# Predicted effects of nanobody replacements against a Streptomyces maleylpyruvate isomerase-like domain

A tryptophan is the most distinctive residue of the site examined here, on the maleylpyruvate isomerase N-terminal domain-containing protein from unclassified Streptomyces. The binder was a nanobody of 124 residues, and both chains were numbered sequentially.

Target sequence: MDHIDRIPLFRSEAAAFEKAVRRAYDRGDPVPSVPSCPEWTVTDLVRHLGGVHRFVAHVLRERITAPPDTADLTLPEAPDGPDALTDWFARGARELAELLSELGPDTPVWTWSVEQTSGFWLRMQLIELAVHRWDAESATGAPPPSPQASPRTP

Starting binder sequence: QVQLQESGGGLVQAGGSLRLSCAASGRTDSTNVMGWFRQAPGKEREFVAAINLLINVPYDADSVKGRFAISRDNAKNTVYLQMNSLKPEDTAVYYCAAWKWSGPRYFNPEDAYWGQGTQVTVSS

Structure prediction before any mutation:
Amino acid sequence: MDHIDRIPLFRSEAAAFEKAVRRAYDRGDPVPSVPSCPEWTVTDLVRHLGGVHRFVAHVLRERITAPPDTADLTLPEAPDGPDALTDWFARGARELAELLSELGPDTPVWTWSVEQTSGFWLRMQLIELAVHRWDAESATGAPPPSPQASPRTP
Amino acid sequence: QVQLQESGGGLVQAGGSLRLSCAASGRTDSTNVMGWFRQAPGKEREFVAAINLLINVPYDADSVKGRFAISRDNAKNTVYLQMNSLKPEDTAVYYCAAWKWSGPRYFNPEDAYWGQGTQVTVSS
């Protein structure tokens, strides 16, 4: 699967994650915990993914090629409230997908891996989004699609 | 290479509040997650809260959700733990830690730098 094929998958996973998050919030009080990580709520997942997507978009827009210094980063805080937070996630994911599509896979940028390209970011973010989509679906009590049976952990 | 200095511990009545601070100095560019752990007598050290400084996202343990909040100041080398609605079971030595976020999992305290700890005692 190449870069151009992964962009629609990323958009689809973001939409599925958003749907699962809204369903979790619609079930009401208390905010559901993630069964696979009991220390996280659905709100923690949304904040995490939205923050990561904005960090990656920043690296891509600025063509950052050296490890970012946290003293130089001023990413905005996620908003409070279920609707505002979920909308914030959806906007960030959409903007990241557009940026990755425009840049293609070979733009040199910093990553924490040996592969220092925009293509690495899309592949990594697709995996992270799919994992957390599954986490959000599990929090709503909906049975997820059969998880990928890959017992190999890093 | 990174030195961490905690402050703000002390004795407080149940239901009270404390604010812990942790200032980092040295090569802080190699650490992008800061957080708090605690250890009560006879117990294992446990995670309390962390903030990922690259994405500006806080995280906290279930035992403290809604009561404790981690934040950073504008200087970016100091984090705070606001501790509200304190209970006697919150009594512990609180340790600041700093570590590098490396891939999909961002909690890896095995390679962390640690402070000396600050005592928090909550009386009933």
């Amino acid at each position: 699967m190449d870069h151009i094929d992964r962009i629609p998958l990323f958009r689809s996973e973001a939409a599925a994650f958003e749907k699962a998050v809204r369903r979790a919030y619609d079930r009401g009080d208390p905010v559901p915990s993630v069964p696979s990580c009991p220390e996280w709520t659905v709100t923690d997942l949304v904040r995490h993914l939205g923050g990561v997507h904005r960090f990656v978009a920043h690296v891509l827009r600025e063509r950052i090629t050296a490890p970012p210094d946290t003293a130089d980063l001023t990413l905005p805080e996620a908003p409070d409230g279920p609707d505002a937070l979920t909308d914030w996630f959806a906007r960030g994911a959409r903007e990241l997908a557009e940026l990755l599509s425009e840049l293609g896979p070979d733009t040199p940028v910093w990553t924490w891996s040996v592969e220092q390209t925009s293509g690495f970011w899309l592949r990594m973010q697709l995996i992270e989004l799919a994992v957390h989509r599954w986490d959000a679906e599990s929090a709503t009590g909906a049975p997820p699609p059969s998880p990928q049976a890959s017992p190999r952990t890093p | 290479q990174v030195q961490l200095q905690e402050s703000g511990g002390g004795l407080v009545q149940a239901g009270g509040s404390l604010r812990l601070s942790c200032a980092a100095s040295g090569r802080t560019d190699s650490t992008n997650v800061m957080g708090w752990f605690r250890q009560a007598p006879g117990k294992e050290r446990e995670f309390v809260a962390a903030i990922n400084l690259l994405i500006n996202v806080p995280y906290d343990a279930d035992s403290v959700k809604g009561r404790f909040a981690i934040s950073r100041d504008n200087a970016k080398n100091t984090v705070y733990l606001q501790m509200n609605s304190l209970k006697p079971e919150d009594t512990a030595v609180y340790y600041c830690a700093a570590w590098k976020w490396s891939g999909p999992r961002y909690f890896n305290p095995e390679d962390a730098y640690w402070g000396q700890g600050t005592q928090v005692t909550v009386s009933s």

That tryptophan, target W40, lay in a loop beside a helix carrying D44, H48, V52 and F55. A second tryptophan, W112, lay in another loop. In the starting model, binder Y59 in CDR2 packed against target W40 and H48 and hydrogen-bonded to H48, while Y106 in CDR3 also met W40. Binder L53, L54 and I55, all in CDR2, covered greasy surface around target F55 and T70, and W101 in CDR3 packed against V52 and W112. All structures and binding effects described here were computed, not measured.

The starting design served as the first reference.

## 1. Positions 59, 104 and 106

Considered together, Y to E at position 59, P to N at position 104 and Y to T at position 106 were predicted to worsen binding greatly. The reference was kept. Binder Y59 had packed on target W40 and H48, P104 on E128, and Y106 on W40. The model could not place the variant reliably. Losing two aromatic rings beside W40 probably hurt, though the three effects cannot be separated.

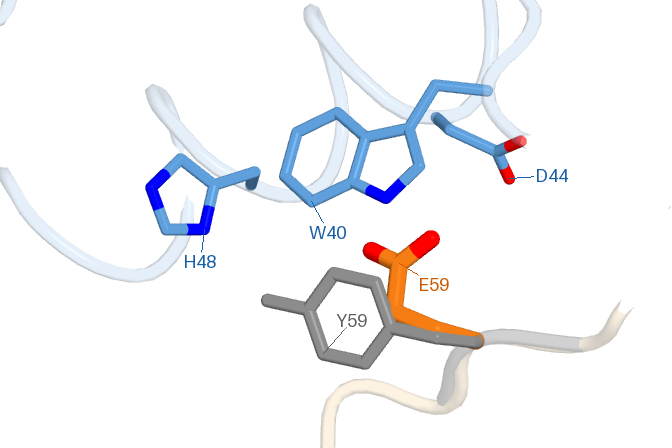
Close-up of Y to E at position 59 laid onto the earlier design's pose, with the old side chain gray, the new one orange, and target W40, D44 and H48 blue. Dashes in these pictures mark polar contacts in a single prediction; the text follows the consensus of the predictions, so the two can differ.

## 2. Position 55

The variant with I to W at position 55 was scored, and the verdict was strongly beneficial, as a prediction. It became the reference. In CDR2, binder I55 had packed on target G51, V52 and F55; W55 kept those contacts and added H48. The larger aromatic surface probably suited this mostly nonpolar patch.

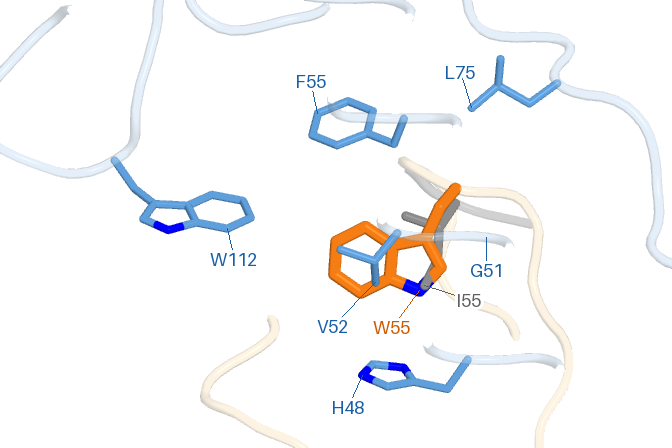
Close-up of I to W at position 55, with target H48, G51, V52, F55, L75 and W112.

## 3. Positions 54, 55 and 106

With L to R at position 54, W to Y at position 55 and Y to F at position 106 in place, the reference was predicted to be by far the better binder, and it stayed. Binder L54 had packed on target F55, T70 and L73, and W55 on H48, G51, V52 and F55, while Y106 had no steady contact. No trustworthy pose emerged. A charged arginine probably fitted poorly in the greasy spot held by L54, but the step did not isolate it.

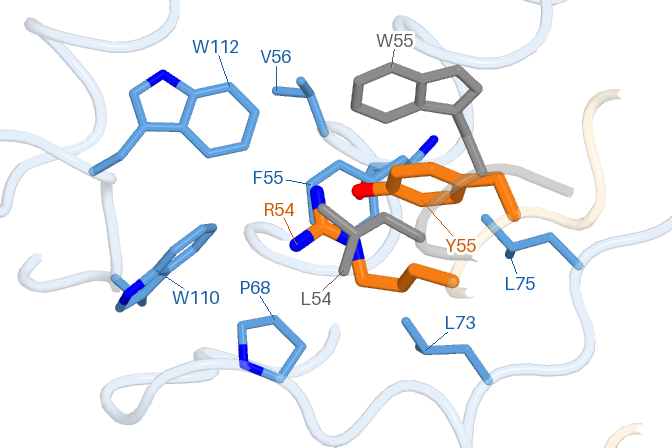
Close-up of L to R at position 54 and W to Y at position 55 laid onto the earlier design's pose, with target F55, V56, P68, L73, L75, W110 and W112.

## 4. Positions 54 and 55

For L to W at position 54 with W to T at position 55, the predicted direction of binding was downward, by a plain margin. The reference stood. Binder W54 kept target F55 and reached W112 and W121, but lost T70 and L73; T55 kept only G51 and V52. The binder shifted, and the hydrogen bonds from N56 to the L75 backbone and from Y59 to H48 disappeared. The small, partly polar threonine probably covered too little of the patch.

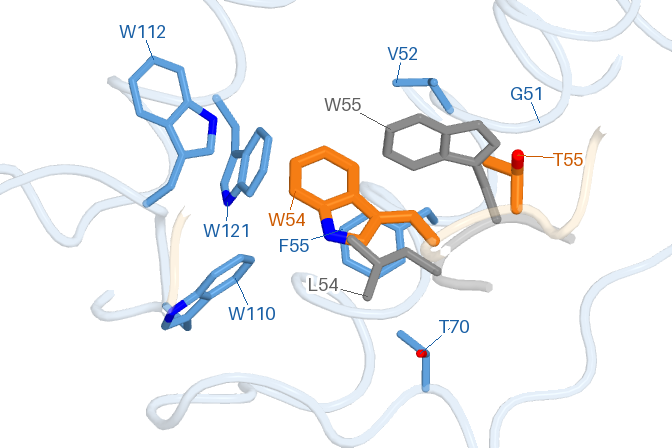
Close-up of L to W at position 54 and W to T at position 55, with target G51, V52, F55, T70, W110, W112 and W121.

## 5. Positions 55, 57 and 101

W to E at position 55, V to A at position 57 and W to E at position 101 appeared, by prediction, to impair binding severely. The reference was retained. Binder W55 had covered target H48, G51, V52 and F55, V57 had packed on R47, and W101 in CDR3 had packed on H48. The variant's pose was not dependable. Two acids replacing two tryptophans probably removed nonpolar cover, although the share of each change is unknown.

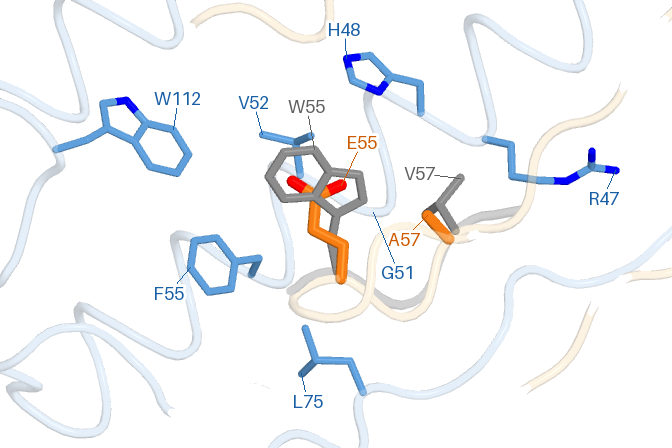
Close-up of W to E at position 55 and V to A at position 57 laid onto the earlier design's pose, with target R47, H48, G51, V52, F55, L75 and W112.

## 6. Positions 54 and 55

Considered as a pair, L to Y at position 54 and W to F at position 55 were predicted to worsen binding by a large margin, so the reference did not change. Yet binder Y54 kept target F55, T70 and L73 and added P68 and W112, while F55 kept every contact of W55 and also added W112. These contacts do not explain the loss.

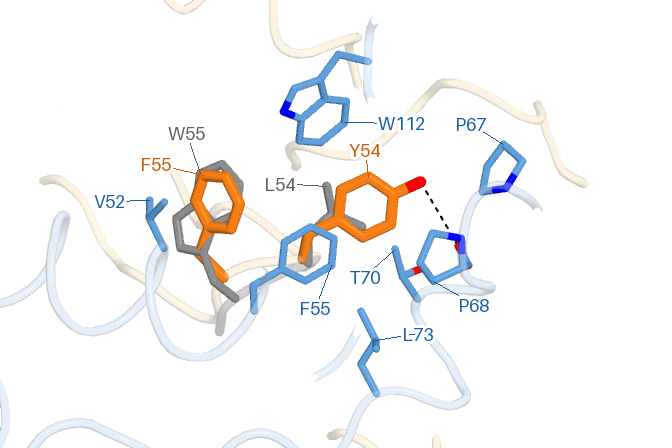
Close-up of L to Y at position 54 and W to F at position 55, with target V52, F55, P67, P68, T70, L73 and W112.

## 7. Positions 104 and 107

P to L at position 104 and F to L at position 107 were scored together, with a strongly detrimental predicted verdict. The reference remained. Both sites are in CDR3, where binder P104 had packed on target W40 and F107 had only grazed P154. No reliable placement was found for the variant, so the cause stays open.

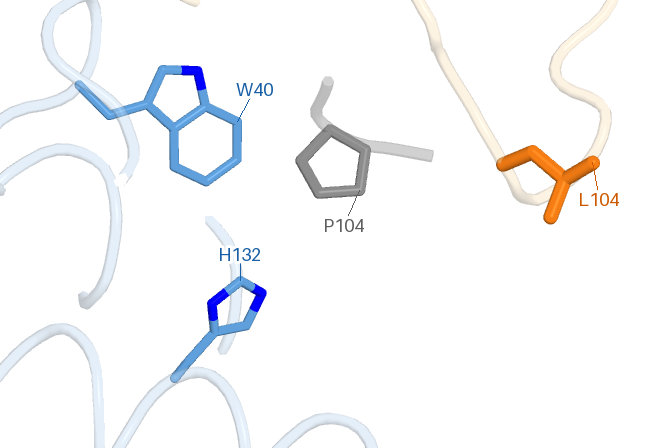
Close-up of P to L at position 104 laid onto the earlier design's pose, with target W40 and H132.

## 8. Positions 53, 54 and 105

Against L to V at position 53, L to Y at position 54 and R to K at position 105, the reference was predicted to be much the better binder and was kept. Binder L53 had packed on target T70, L54 on F55, T70 and L73, and R105 in CDR3 on R152, a residue of like charge. The variant could not be positioned with confidence. Lysine preserved the charge at 105, so charge alone offers no explanation.

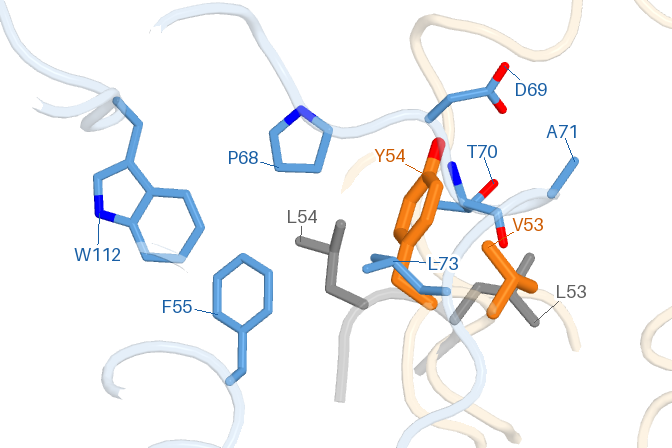
Close-up of L to V at position 53 and L to Y at position 54 laid onto the earlier design's pose, with target F55, P68, D69, T70, A71, L73 and W112.

## 9. Positions 58, 102 and 104

For P to K at position 58, S to T at position 102 and P to E at position 104, the predicted direction was upward, by a plain margin. This triple variant became the reference. In CDR2, binder P58 had packed on target R47, whereas K58 formed a salt bridge with E77. In CDR3, T102 gained packing on W112, while E104 exchanged packing on W40 for a glancing approach to E128. The new pairing of opposite charges at K58 probably helped, but credit cannot be divided.

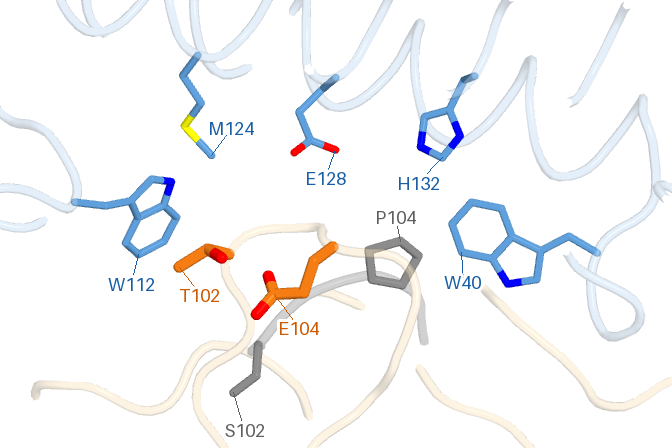
Close-up of S to T at position 102 and P to E at position 104, with target W40, W112, M124, E128 and H132.

## 10. Positions 54 and 104

L to S at position 54 with E to D at position 104 appeared, by prediction, to impair binding greatly. The reference held. Binder L54 had packed on target F55, T70, L73 and W112, and E104 had lain at the margin near E128. The variant gave no dependable pose. Small, polar serine probably could not replace leucine's nonpolar cover, though the pair was not separated.

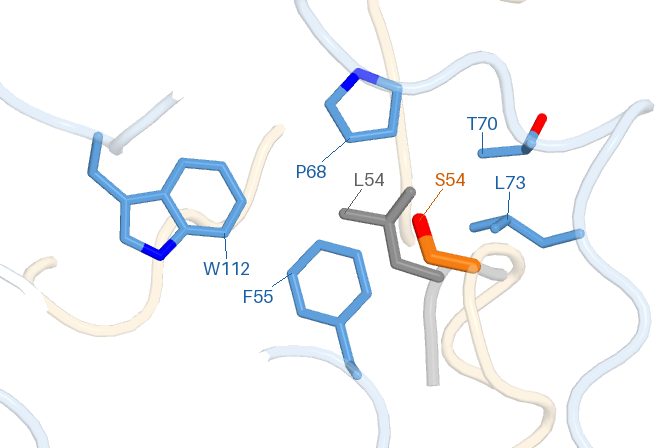
Close-up of L to S at position 54 laid onto the earlier design's pose, with target F55, P68, T70, L73 and W112.

## 11. Positions 32, 54 and 59

Considered together, N to S at position 32, L to A at position 54 and Y to R at position 59 were predicted to worsen binding by a wide margin. The reference was unchanged. Binder N32 in CDR1 had made only marginal contact with target T70 and W112; L54 had covered F55, T70, L73 and W112; Y59 had held W40 and H48. The model settled on no clear arrangement. Alanine's smaller side chain probably left nonpolar surface uncovered, but the other changes may have contributed.

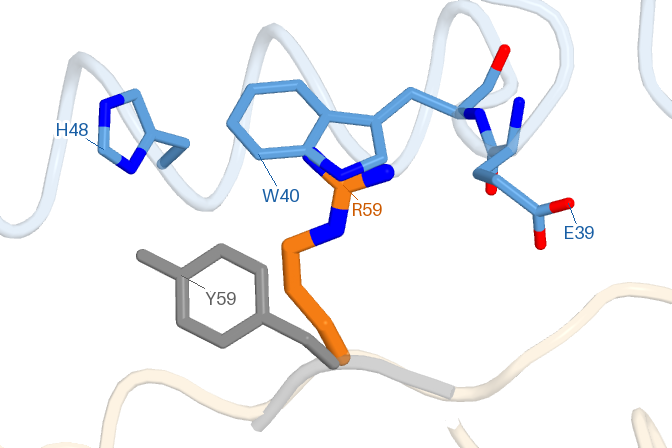
Close-up of Y to R at position 59 laid onto the earlier design's pose, with target E39, W40 and H48.

## 12. Position 105

The variant with R to F at position 105 was scored alone, and the predicted verdict was strongly detrimental. The reference stayed. Binder R105 had lain loosely near target S36, C37, H132 and D135; F105 packed on H132. Elsewhere in CDR3, K100 and T102 lost W112, and the G103 backbone lost its hydrogen bond to H48. Those losses probably outweighed the new aromatic contact.

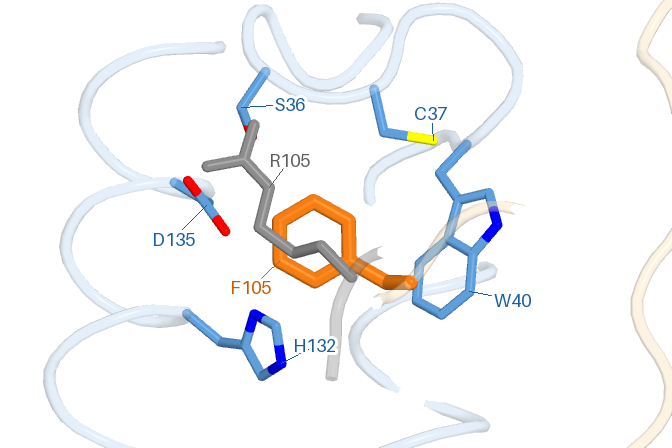
Close-up of R to F at position 105, with target S36, C37, W40, H132 and D135.

## 13. Positions 56, 59 and 101

Against N to K at position 56, Y to S at position 59 and W to M at position 101, the reference was predicted to be far the better binder and was kept. Binder N56 had hydrogen-bonded to the backbone of target L75, while Y59 and W101 had both packed on W40 and H48. The variant had no reliable pose. Removing two aromatic side chains from this area was probably costly, with the role of N56 unresolved.

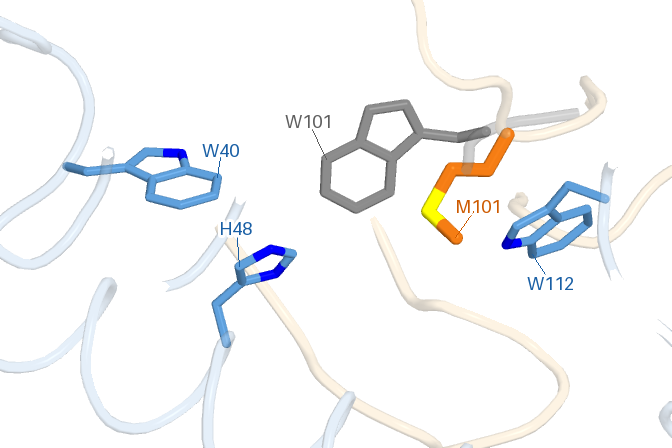
Close-up of W to M at position 101 laid onto the earlier design's pose, with target W40, H48 and W112.

## 14. Positions 59, 101 and 105

For Y to V at position 59, W to L at position 101 and R to V at position 105, the predicted direction was steeply downward. The reference remained. Binder Y59 and W101 had again shared target W40 and H48, and R105 had touched its neighbors only lightly. The variant's placement was uncertain. Valine and leucine are nonpolar but not aromatic, so greasiness alone was probably insufficient here.

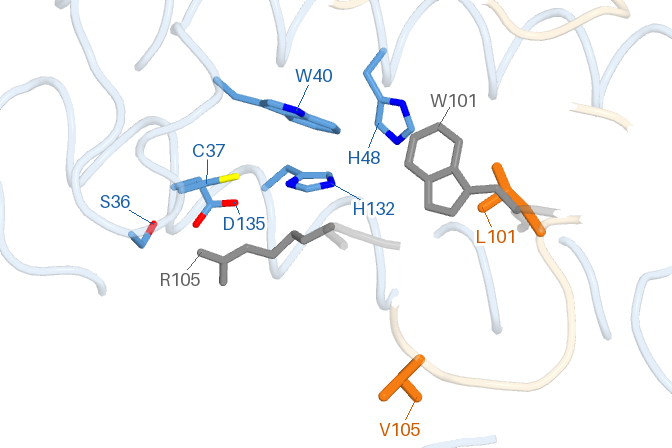
Close-up of W to L at position 101 and R to V at position 105 laid onto the earlier design's pose, with target S36, C37, W40, H48, H132 and D135.

## 15. Positions 31, 55 and 105

T to V at position 31, W to I at position 55 and R to F at position 105 appeared, by prediction, to improve binding plainly. The combination became the reference. Binder I55 still packed on target G51, V52 and F55. As the binder shifted, F105 packed on M124, I127, E128 and V131, and its backbone hydrogen-bonded to H132. T31 had only brushed T70, and V31 had no steady contact. The aromatic ring probably gained from this largely nonpolar helix surface, but only the combination was tested.

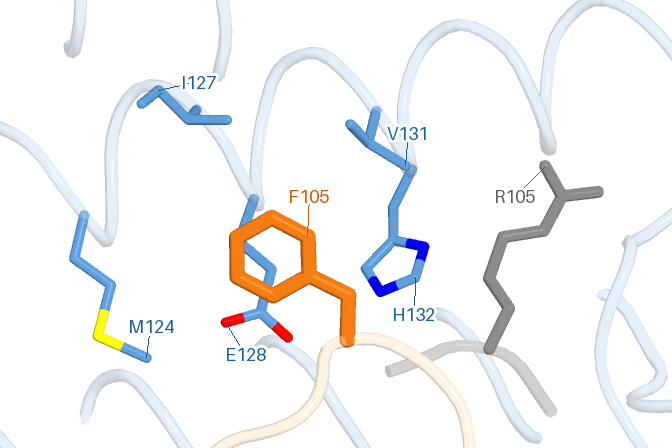
Close-up of R to F at position 105, with the old binder laid onto the new pose and target M124, I127, E128, V131 and H132.

## 16. Positions 106 and 109

Considered together, Y to R at position 106 and P to Y at position 109 were predicted to improve binding by a plain margin, and they were carried into the reference. Binder Y106 had packed broadly, including on target W40 and H132, and hydrogen-bonded to D135. R106 instead packed on C37 and hydrogen-bonded to the S36 backbone. P109 had packed on C37; Y109 packed on and hydrogen-bonded to E39. The polar group of tyrosine probably helped near E39, though the two changes were not isolated.

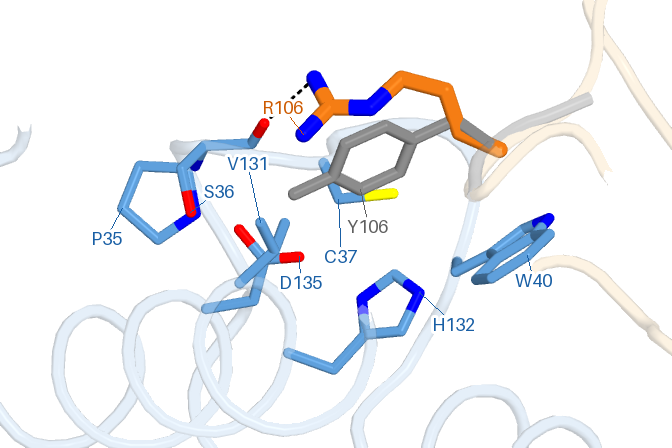
Close-up of Y to R at position 106, with target P35, S36, C37, W40, V131, H132 and D135.

## 17. Position 104

The variant with E to D at position 104 was scored alone, and the predicted verdict was inconsequential. The reference kept E104. Either acid only skimmed target H48 and E128. The two side chains share a negative charge and differ little in size, which probably explains the similar result.

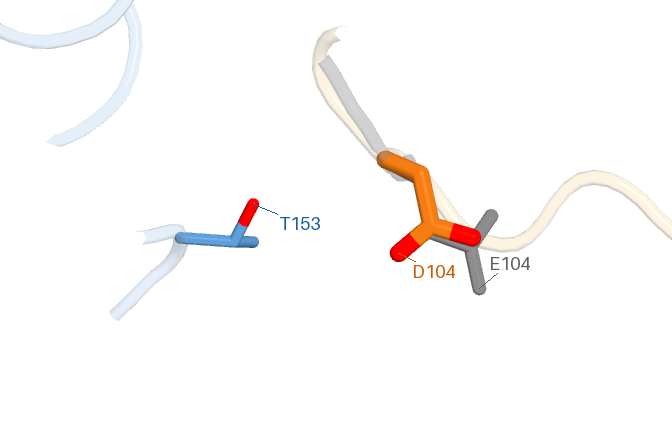
Close-up of E to D at position 104, with target T153.

## 18. Position 59

Against Y to R at position 59, tested alone, the reference was predicted to be plainly the better binder, and it was retained. Binder Y59 had packed on target W40, D44 and H48 and hydrogen-bonded to H48. R59 formed a salt bridge with D44 and a hydrogen bond to the E39 backbone, but lost H48. The added charge pairing probably did not repay the lost tyrosine contacts.

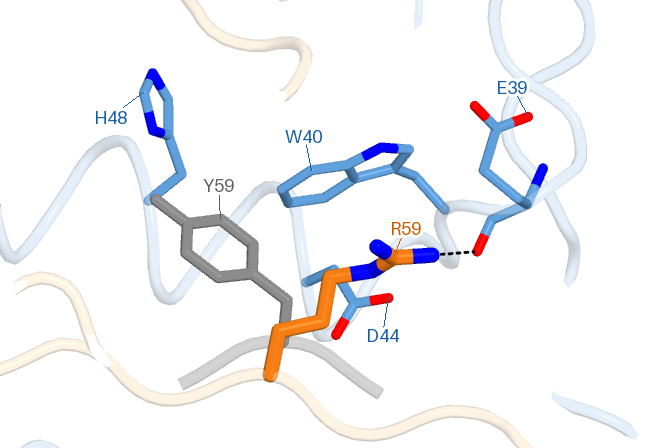
Close-up of Y to R at position 59, with target E39, W40, D44 and H48.

## The best design and what the target favors

The best design was the reference established at step 16, predicted to bind far better than the starting design.

Final binder sequence: QVQLQESGGGLVQAGGSLRLSCAASGRTDSVNVMGWFRQAPGKEREFVAAINLLINVKYDADSVKGRFAISRDNAKNTVYLQMNSLKPEDTAVYYCAAWKWTGEFRFNYEDAYWGQGTQVTVSS

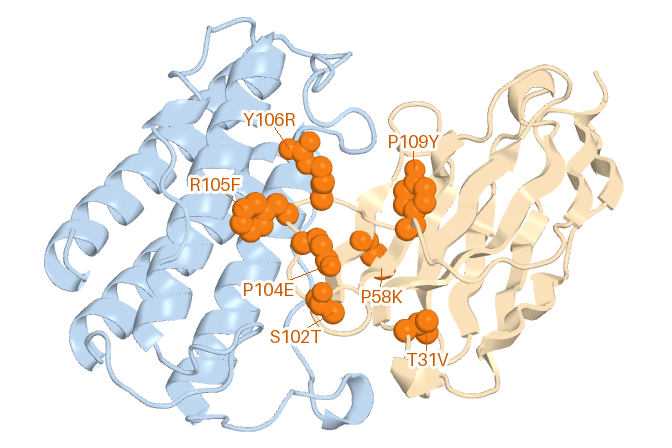
The whole final complex, with the target pale blue, the binder pale orange, and the side chains that differ from the start shown as orange spheres.

The predictions favored a nonpolar CDR2 center. Leucine at 54 was never bettered: arginine, tryptophan, tyrosine, serine and alanine all appeared in losing combinations, though none was tested alone. At 55, tryptophan beat isoleucine in the first background, yet isoleucine returned within a winning combination, so the preferred bulky nonpolar residue seemed to depend on its surroundings.

Tyrosine at 59 had the clearest support, because arginine lost when tested alone, and glutamate, serine and valine lost in company. Tryptophan at 101 was also worth keeping: glutamate, methionine and leucine all accompanied large losses, again never alone.

Around these aromatics, the predictions favored well-placed polar partners: lysine at 58 facing target E77, arginine at 106 near S36, and tyrosine at 109 beside E39. Each arrived in a winning combination, so its own value is unproven. At 104, glutamate and aspartate were interchangeable in the final background.

Phenylalanine at 105 carries a warning: it lost badly alone, then featured in a winning combination once the binder had shifted. The predictions therefore favor avoiding polar or undersized replacements in the CDR2 center, preserving the aromatics at 59 and 101, and retesting CDR3 changes whenever the pose moves.